# Nanobody design against a Streptomyces DUF6233 domain-containing protein

Target, the DUF6233 domain-containing protein: MRTRRLPGRPPQPAPGWVVRPAPERRGRTVVHDAACRHAAGGGTELGTQEAMDALMRDGARACTDCDAAAVLVPALELGQGHG

Starting nanobody (both chains are numbered sequentially): QVQLQESGGGLVAAGGSLRLSCAASGNISSRSFIGWYRQAPGKERELVASILSERTTDYADSVKGRFTISRDNAKNTVYLAMASLKPEDTAVYYCAASRYYIGGFYGYTEDDWDYWGQGTQVTVSS

Here is the predicted structure of the unmutated complex.
């Protein structure tokens, strides 16, 4: 569905992902969406494919307090085992 | 402040069925990753089932085909339906919640869980 209105201000960059160490879990990394309050301490910005690679190949976890788990986990399940 | 409350434990004969409930309140959202652990006397806690969503569930090999985890988001409650119960299923069952999901069932350690319930006893008599 197309919208009939443009935003009243420049759009924010599309939500990206941030991977960072879990401060409470040594040796673990966590992917957050870029706006996640748990990522306010900084981290490495990722595009969606890089974030999925981190979850699949690098053992990163996905935050459930933001959209990371809700968006990326279903995407991994749809894209991985069938091609 | 954040609470997980298990219920539904009890005594049941071998071959019987039981359904555990884990009601979540406080900061635990319906999107949280939830696991059921059990701890038999003299053993370490072991993860037996996990759920992120109805399409993303997993089980320990020892309970596959007998246990089913499910979630009612409207009630913010996770269930563990246990069938074909055996004496070796006797344990205290705990639910746990995490802010984080990983894909590997056996890759979780106790440090991965932010919140734990108090436990409910399941006793399966022979």
């Amino acid at each position: 569905m197309r919208t009939r209105r443009l935003p009243g201000r420049p759009p924010q960059p599309a939500p990206g992902w941030v991977v960072r160490p879990a401060p409470e879990r040594r040796g673990r990394t966590v992917v957050h969406d870029a706006a996640c309050r748990h990522a306010a301490g900084g981290g490495t910005e990722l595009g969606t494919q890089e974030a999925m690679d981190a979850l699949m190949r690098d053992g990163a976890r996905a935050c459930t307090d933001c959209d990371a788990a809700a968006v990326l986990v279903p995407a991994l399940e749809l894209g991985q085992g069938h091609g | 402040q954040v609470q997980l409350q298990e219920s539904g434990g009890g005594l049941v004969a071998a071959g019987g069925s039981l359904r555990l409930s884990c009601a979540a309140s406080g900061n635990i959202s319906s999107r949280s990753f939830i696991g059921w652990y059990r701890q038999a006397p003299g053993k370490e806690r072991e993860l037996v089932a996990s759920i992120l969503s109805e399409r993303t569930t997993d089980y320990a090999d020892s309970v596959k085909g007998r246990f089913t985890i499910s979630r009612d988001n409207a009630k913010n409650t996770v269930y563990l339906a246990m069938a074909s119960l055996k004496p070796e299923d006797t344990a205290v069952y705990y639910c746990a919640a995490s802010r984080y999901y990983i894909g590997g069932f056996y890759g979780y350690t106790e440090d991965d869980w932010d919140y734990w319930g108090q436990g409910t006893q399941v006793t399966v008599s022979s």

All structures here were computed, and every verdict on binding comes from those models rather than from measurement.

## CDR2 and the target's helical face

Round 1 combined p.Thr56Ile in CDR2 with p.Gly103Val in CDR3, and predicted affinity increased sharply. The binder's Thr56 had rested against target Glu77 alone, whereas isoleucine also reached target Val73. Gly103 had made no lasting contact, and valine there settled against target Leu55. Both substitutions placed branched hydrocarbon against nonpolar helical residues, which probably buried more hydrophobic surface, although this round could not divide the credit. The binder's Asp112 lost a salt bridge to target Arg28 along the way. The double variant became the incumbent.

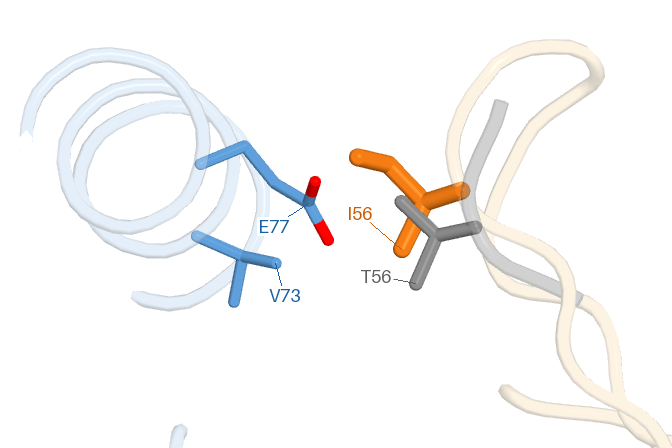
The p.Thr56Ile substitution beside target Val73 and Glu77, with the old side chain in gray, the new one in orange and target residues in blue. Only one of the repeated predictions is pictured each time, with dashes for its possible hydrogen bonds; some don't hold up in repeat predictions, and the text doesn't count them.

In round 2, p.Asp58Lys in CDR2 gave a design that was predicted to bind better. The aspartate had found no stable partner, but lysine, longer and opposite in charge, formed a salt bridge with target Glu77. Nearby, the binder's Tyr101 gained a hydrogen bond to the same glutamate and Ile56 came to lie on target Leu78, while Asp112 gave up a hydrogen bond involving the backbone at target Arg25. Matching the charge of Glu77 seems to have drawn this side of the interface together. Lys58 was carried forward.

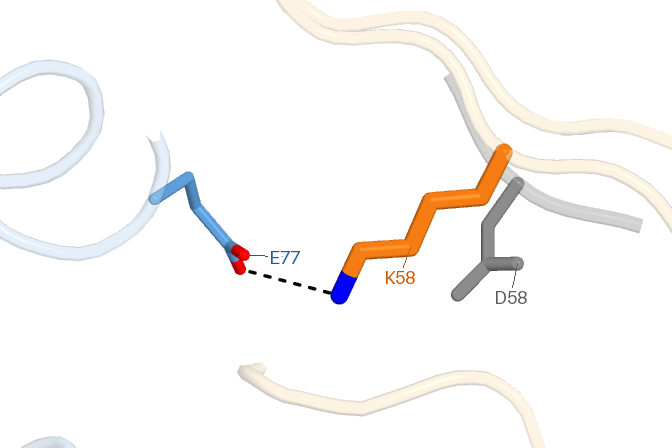
The p.Asp58Lys substitution and target Glu77.

## CDR1 and the rim of the interface

Round 3 tried p.Ser32Thr in CDR1, and predicted affinity decreased. Serine and threonine both merely grazed target Thr64. At target Arg25, the binder's Asp111 lost a backbone hydrogen bond and Asp112 gained a salt bridge. These contacts did not explain the decline, though a β-branched residue may have fitted the loop less well. Ser32 stayed.

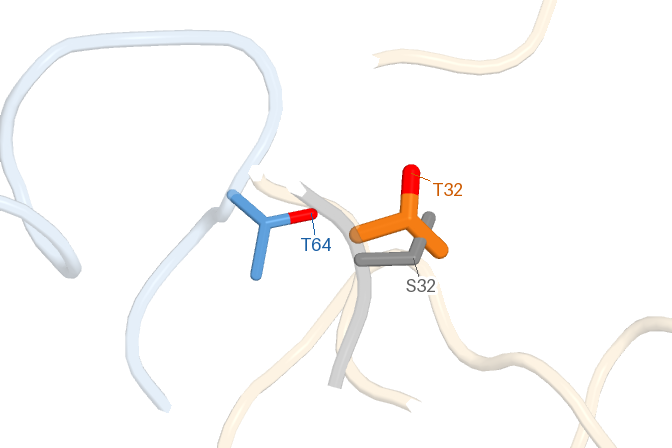
The p.Ser32Thr substitution and target Thr64.

With p.Arg55Ser in CDR2, round 4 left predicted affinity essentially unchanged. The binder's arginine had lain against target Leu78, which the short serine only brushed, and Tyr100 in CDR3 picked up a hydrogen bond and packing with target Glu24. Either the leucine contact was worth little or the gain elsewhere offset it. The incumbent was retained.

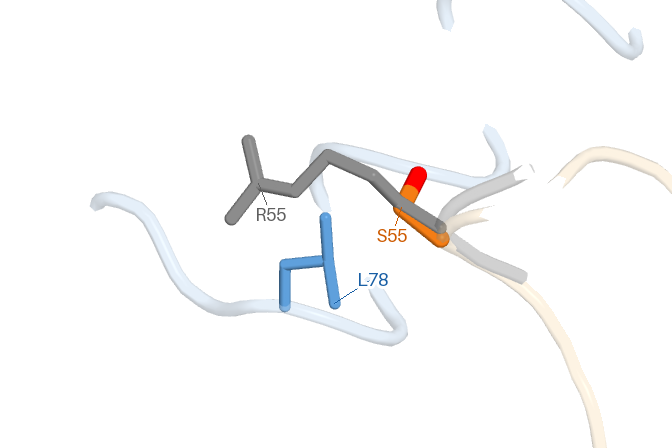
The p.Arg55Ser substitution and target Leu78.

Round 5 introduced p.Asp111Asn in CDR3, and the design was predicted to bind about as well as the incumbent. Asp111 had shared a backbone hydrogen bond with target Arg25, while its neutral counterpart held no persistent contact. The binder's Arg31 also lost its hydrogen bond to the backbone of target Cys66. Neither interaction appeared essential, and the substitution was not kept.

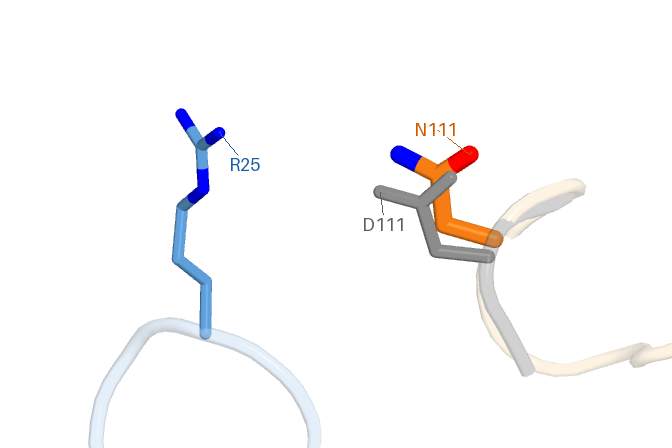
The p.Asp111Asn substitution and target Arg25.

In round 6, p.Arg31Lys in CDR1 made no real difference to predicted affinity. Arginine had formed a salt bridge with target Asp67 as well as the hydrogen bond to Cys66. Lysine kept the charge but reproduced neither interaction, making only glancing contact with target Thr64, and the bond between binder Asp111 and target Arg25 also went. Polar pairs at an edge compete with water, which may be why these cost so little to lose. The incumbent stood.

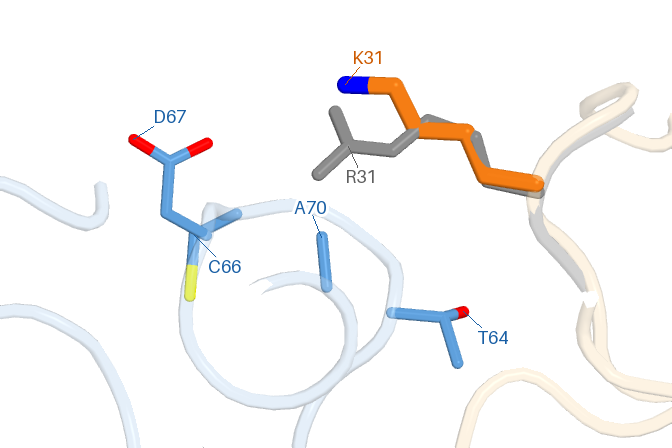
The p.Arg31Lys substitution among target Thr64, Cys66, Asp67 and Ala70.

Round 7 removed that side chain altogether with p.Arg31Gly, and predicted affinity again held level. The links to target Cys66 and Asp67 gave way to a faint touch on Thr64, while the binder's Tyr100 gained a hydrogen bond and packing with target Glu24. Taken with the lysine result, this suggested that Arg31 contributed less than its well-matched contacts implied. Glycine offered no advantage and was not adopted.

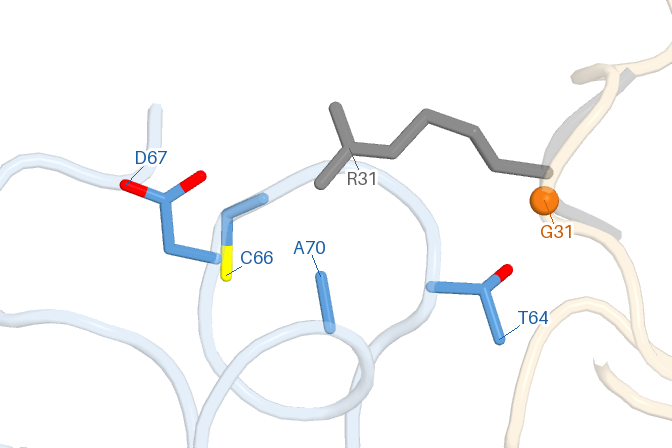
The p.Arg31Gly substitution among target Thr64, Cys66, Asp67 and Ala70.

Round 8 placed tryptophan at the same site, p.Arg31Trp, and this variant was predicted to bind worse. The indole found no settled contact with the target. New hydrogen bonds, from binder Ser29 to target Asp65 and from binder Asp112 to target Arg25, did not make up the difference. Since lysine and glycine had shed the same arginine contacts without penalty, the likelier cause was the bulky ring itself, perhaps by shifting the loop or the pose. Arg31 remained.

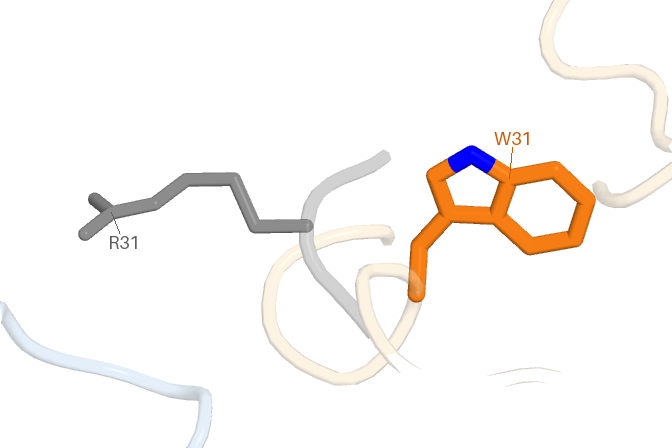
The p.Arg31Trp substitution, with the old binder laid onto the new pose and no target residue near enough to be drawn.

## CDR3 and the surface around target Val73

Round 9 paired p.Arg99Ile with p.Tyr101Phe in CDR3, and predicted affinity decreased steeply. The main-chain hydrogen bonds survived, from binder position 99 to target Thr64 and from position 101 to target Ala62, and phenylalanine still lay on target Val73. Without a hydroxyl, however, it could not bond to target Glu77, and the binder's Ile56 also slipped off target Leu78. Isoleucine at 99, meanwhile, removed a positive charge that had paired with target Glu24 in the starting model. Either substitution could have been responsible, but intact backbone pairing was evidently not enough. Both were discarded.

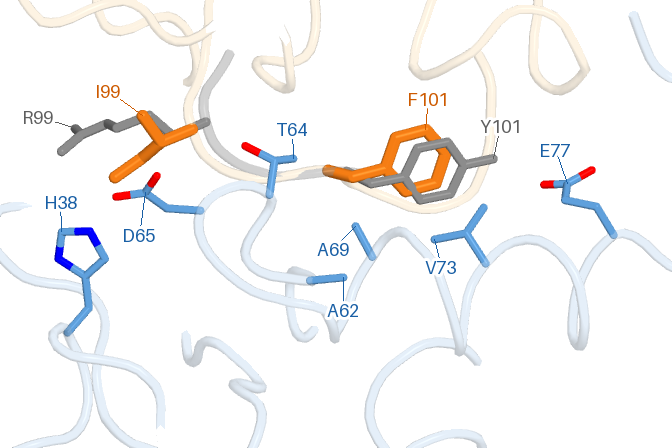
The p.Tyr101Phe and p.Arg99Ile substitutions with target His38, Ala62, Thr64, Asp65, Ala69, Val73 and Glu77.

The sole substitution of round 10, p.Leu52Thr in CDR2, produced a design that was predicted to bind far worse. Leucine had covered Ala69 and Val73 on the target helix, whereas the shorter, more polar threonine scarcely reached Val73. The binder's Glu54 and Ile56 gained packing on target Pro74, and Tyr100 a hydrogen bond to target Glu24, without rescuing it. This small nonpolar patch appeared to need a hydrophobic side chain long enough to fill the space above it. Leu52 was kept.

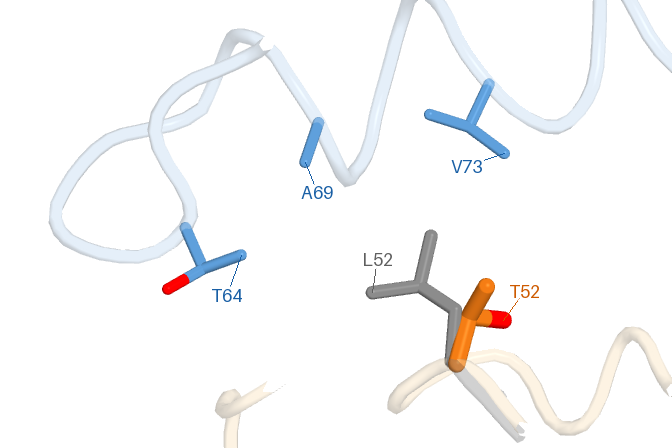
The p.Leu52Thr substitution with target Thr64, Ala69 and Val73.

Round 11 brought together p.Leu52Lys and p.Asp112Gly, with a large decrease in predicted affinity. The complex could not be modelled reliably, so the new contacts were unknown. Lysine put a charge where leucine had met target Ala69 and Val73, and glycine removed the CDR3 carboxylate that had formed salt bridges with target Arg28 and Arg61. The first change fitted the lesson of round 10, but the cost of the second could not be separated from it. The incumbent stayed in place.

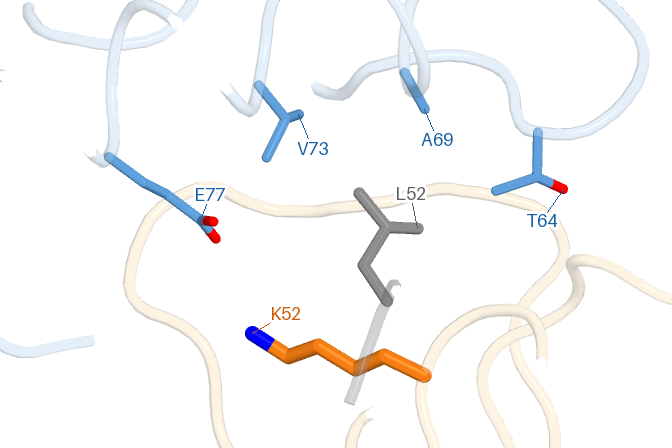
The p.Leu52Lys substitution with target Thr64, Ala69, Val73 and Glu77.

Round 12 spanned all three loops with p.Ser32Arg, p.Arg55Val, p.Val103Glu and p.Asp114Gly, and the result was predicted to bind much worse. Again no trustworthy arrangement emerged. In the incumbent, binder Ser32 and Asp114 had only skimmed target Thr64 and Arg25 respectively, Arg55 had leaned on target Leu78, and Val103 had nestled against target Leu55 and Met56. A carboxylate on that last, greasy surface was a plausible culprit, as was a large arginine at 32, where even threonine had been unfavorable. No single cause was isolated, and none of the four was kept.

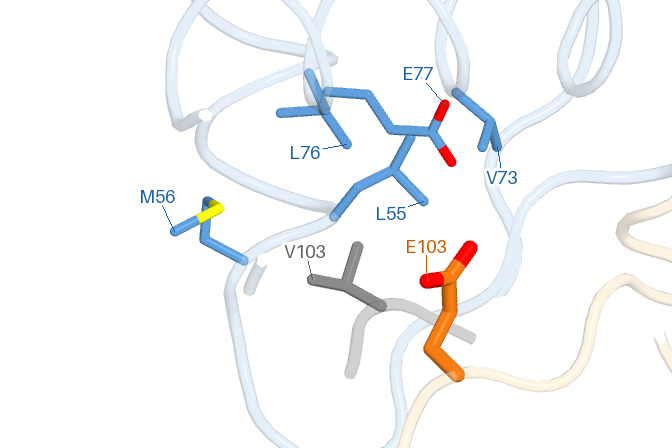
The p.Val103Glu substitution with target Leu55, Met56, Val73, Leu76 and Glu77.

## CDR2 and the flanking loops

In round 13, p.Arg55Ser accompanied the reversion p.Lys58Asp, and predicted affinity decreased. Neither new side chain held a contact with the target. The salt bridge to target Glu77 disappeared, along with the hydrogen bond from binder Tyr101 to Glu77 and the packing of Ile56 on target Leu78, although Tyr100 gained its bond to target Glu24. This largely reversed round 2. Because Ser55 alone had been neutral, the loss most likely came from position 58, and the incumbent kept its lysine.

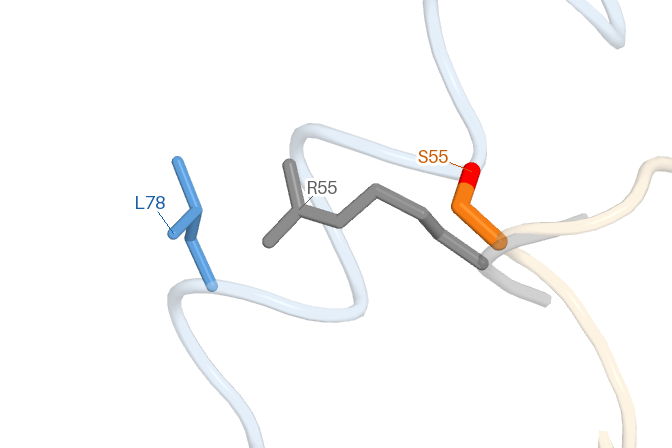
The p.Arg55Ser substitution and target Leu78.

Round 14 coupled p.Arg55Ser to another reversion, p.Ile56Thr, and the design was predicted to bind worse. Isoleucine had fitted against target Val73 and Leu78, but threonine only brushed Val73 and Glu77, and Ser55 stood clear of the target. With the serine tolerated on its own, the result pointed to the hydrophobic bulk of Ile56 as a real part of the gain in round 1. The pair was dropped.

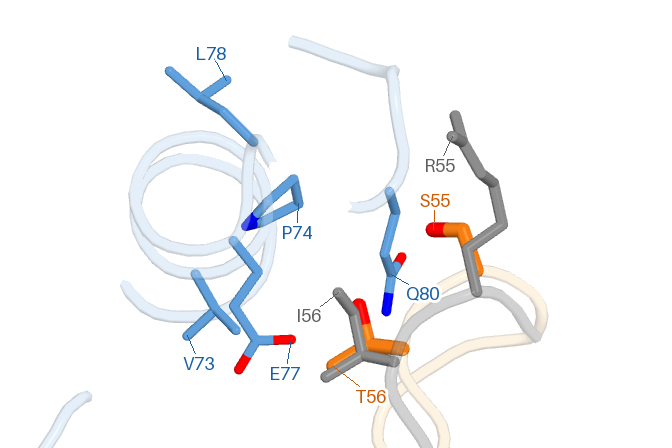
The p.Ile56Thr and p.Arg55Ser substitutions with target Val73, Pro74, Glu77, Leu78 and Gln80.

Round 15 combined p.Ser29Pro in CDR1 with p.Arg99Ile, p.Tyr101Gly and p.Asp112Asn in CDR3, and predicted affinity decreased greatly. The model gave no dependable placement of the binder. Ser29 had not engaged the target, but Arg99 and Tyr101 had paired with the backbone at target Thr64 and Ala62. Glycine removed the ring that lay on target Val73 and the hydroxyl that met Glu77, and may have loosened the loop, while asparagine erased the charge facing target Arg28 and Arg61. The blame could not be apportioned, and the incumbent was unchanged.

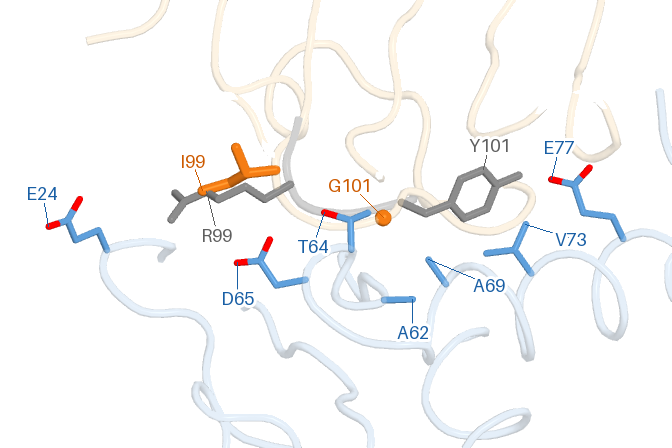
The p.Tyr101Gly and p.Arg99Ile substitutions with target Glu24, Ala62, Thr64, Asp65, Ala69, Val73 and Glu77.

After p.Arg55Met in round 16, predicted affinity stayed much the same. Methionine lay on target Leu78 just as arginine had, presumably standing in for its aliphatic stem. With a charged, a small polar and a hydrophobic residue all performing alike, binder position 55 looked permissive. Methionine was not taken forward.

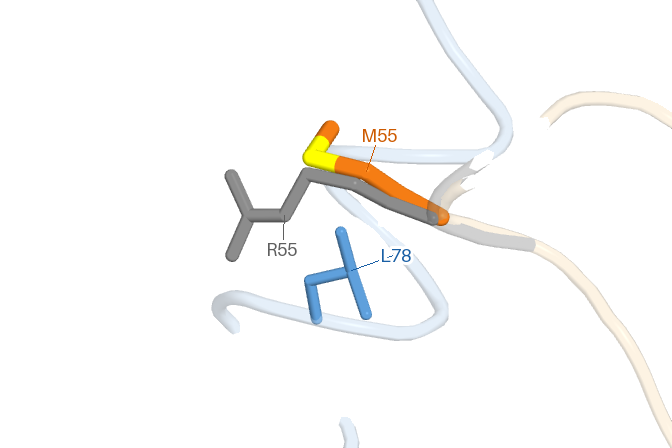
The p.Arg55Met substitution and target Leu78.

Round 17 made the substitutions p.Phe33Val, p.Arg55Ser, p.Gly107Glu and p.Asp111Glu, and the design was predicted to bind better. Valine in CDR1 grazed target Thr64 as phenylalanine had, and Ser55 kept only a light touch on target Leu78. In CDR3, Glu107 edged up to target Arg61 where glycine had made no stable contact, and Glu111 brushed target Arg25 without the aspartate's backbone hydrogen bond. The binder's Tyr100 bonded to target Glu24, but that had also happened in neutral and unfavorable rounds. Extra negative charge near the target's arginines may have helped, though the contacts gave no clear explanation. All four were carried into the new incumbent.

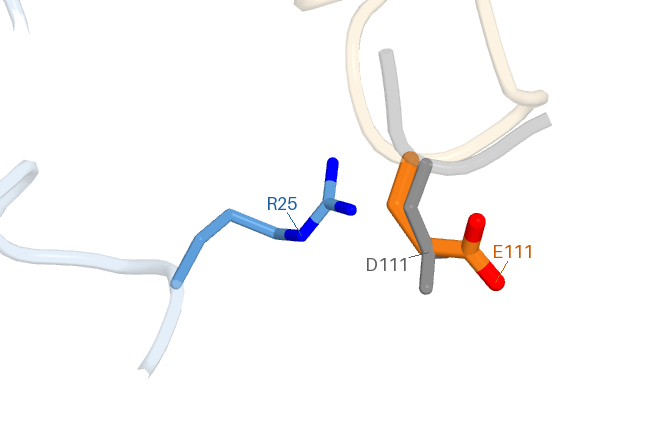
The p.Asp111Glu substitution and target Arg25.

## The complex and the target's preferences

The round 17 design was the best of the run. Its interface was modelled with confidence, and it was predicted to bind far better than the starting nanobody.

Final nanobody: QVQLQESGGGLVAAGGSLRLSCAASGNISSRSVIGWYRQAPGKERELVASILSESITKYADSVKGRFTISRDNAKNTVYLAMASLKPEDTAVYYCAASRYYIVGFYEYTEEDWDYWGQGTQVTVSS

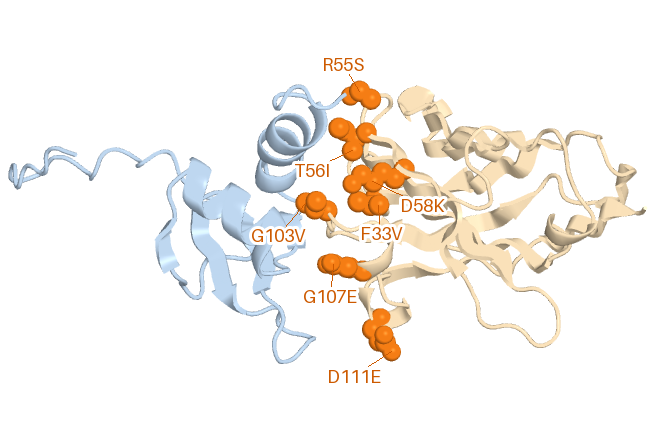
The whole final complex, with the target in pale blue, the binder in pale orange and the side chains that differ from the start as orange spheres.

The predictions favor hydrophobic coverage of the target's helical face, supported by matched charges. The clearest preferences lie in the binder's CDR2: leucine at 52 against target Val73, isoleucine at 56 across target Val73, Glu77 and Leu78, and lysine at 58 to pair with Glu77.

In CDR3, the models favor keeping Arg99 and Tyr101, which pair with the backbone at target Thr64 and Ala62 while their side chains reach target Glu24 and Glu77 respectively. A nonpolar Val103 suits target Leu55, and an acidic Asp112 suits target Arg25 and Arg61, though none of these four positions was changed alone. Binder Tyr100, against target Glu24, Val30 and Arg61, and Ile102, against Arg61, complete the surface but were never varied.

Binder positions 55 and 111 appear tolerant, and 31 accepts lysine or glycine. The predictions argue against tryptophan at 31, threonine at 32, a shorter polar residue at 52 or 56, and aspartate at 58. With less certainty, they also disfavor placing charge on the nonpolar patches at 52 and 103, or stripping the polar groups from 99 and 101 together.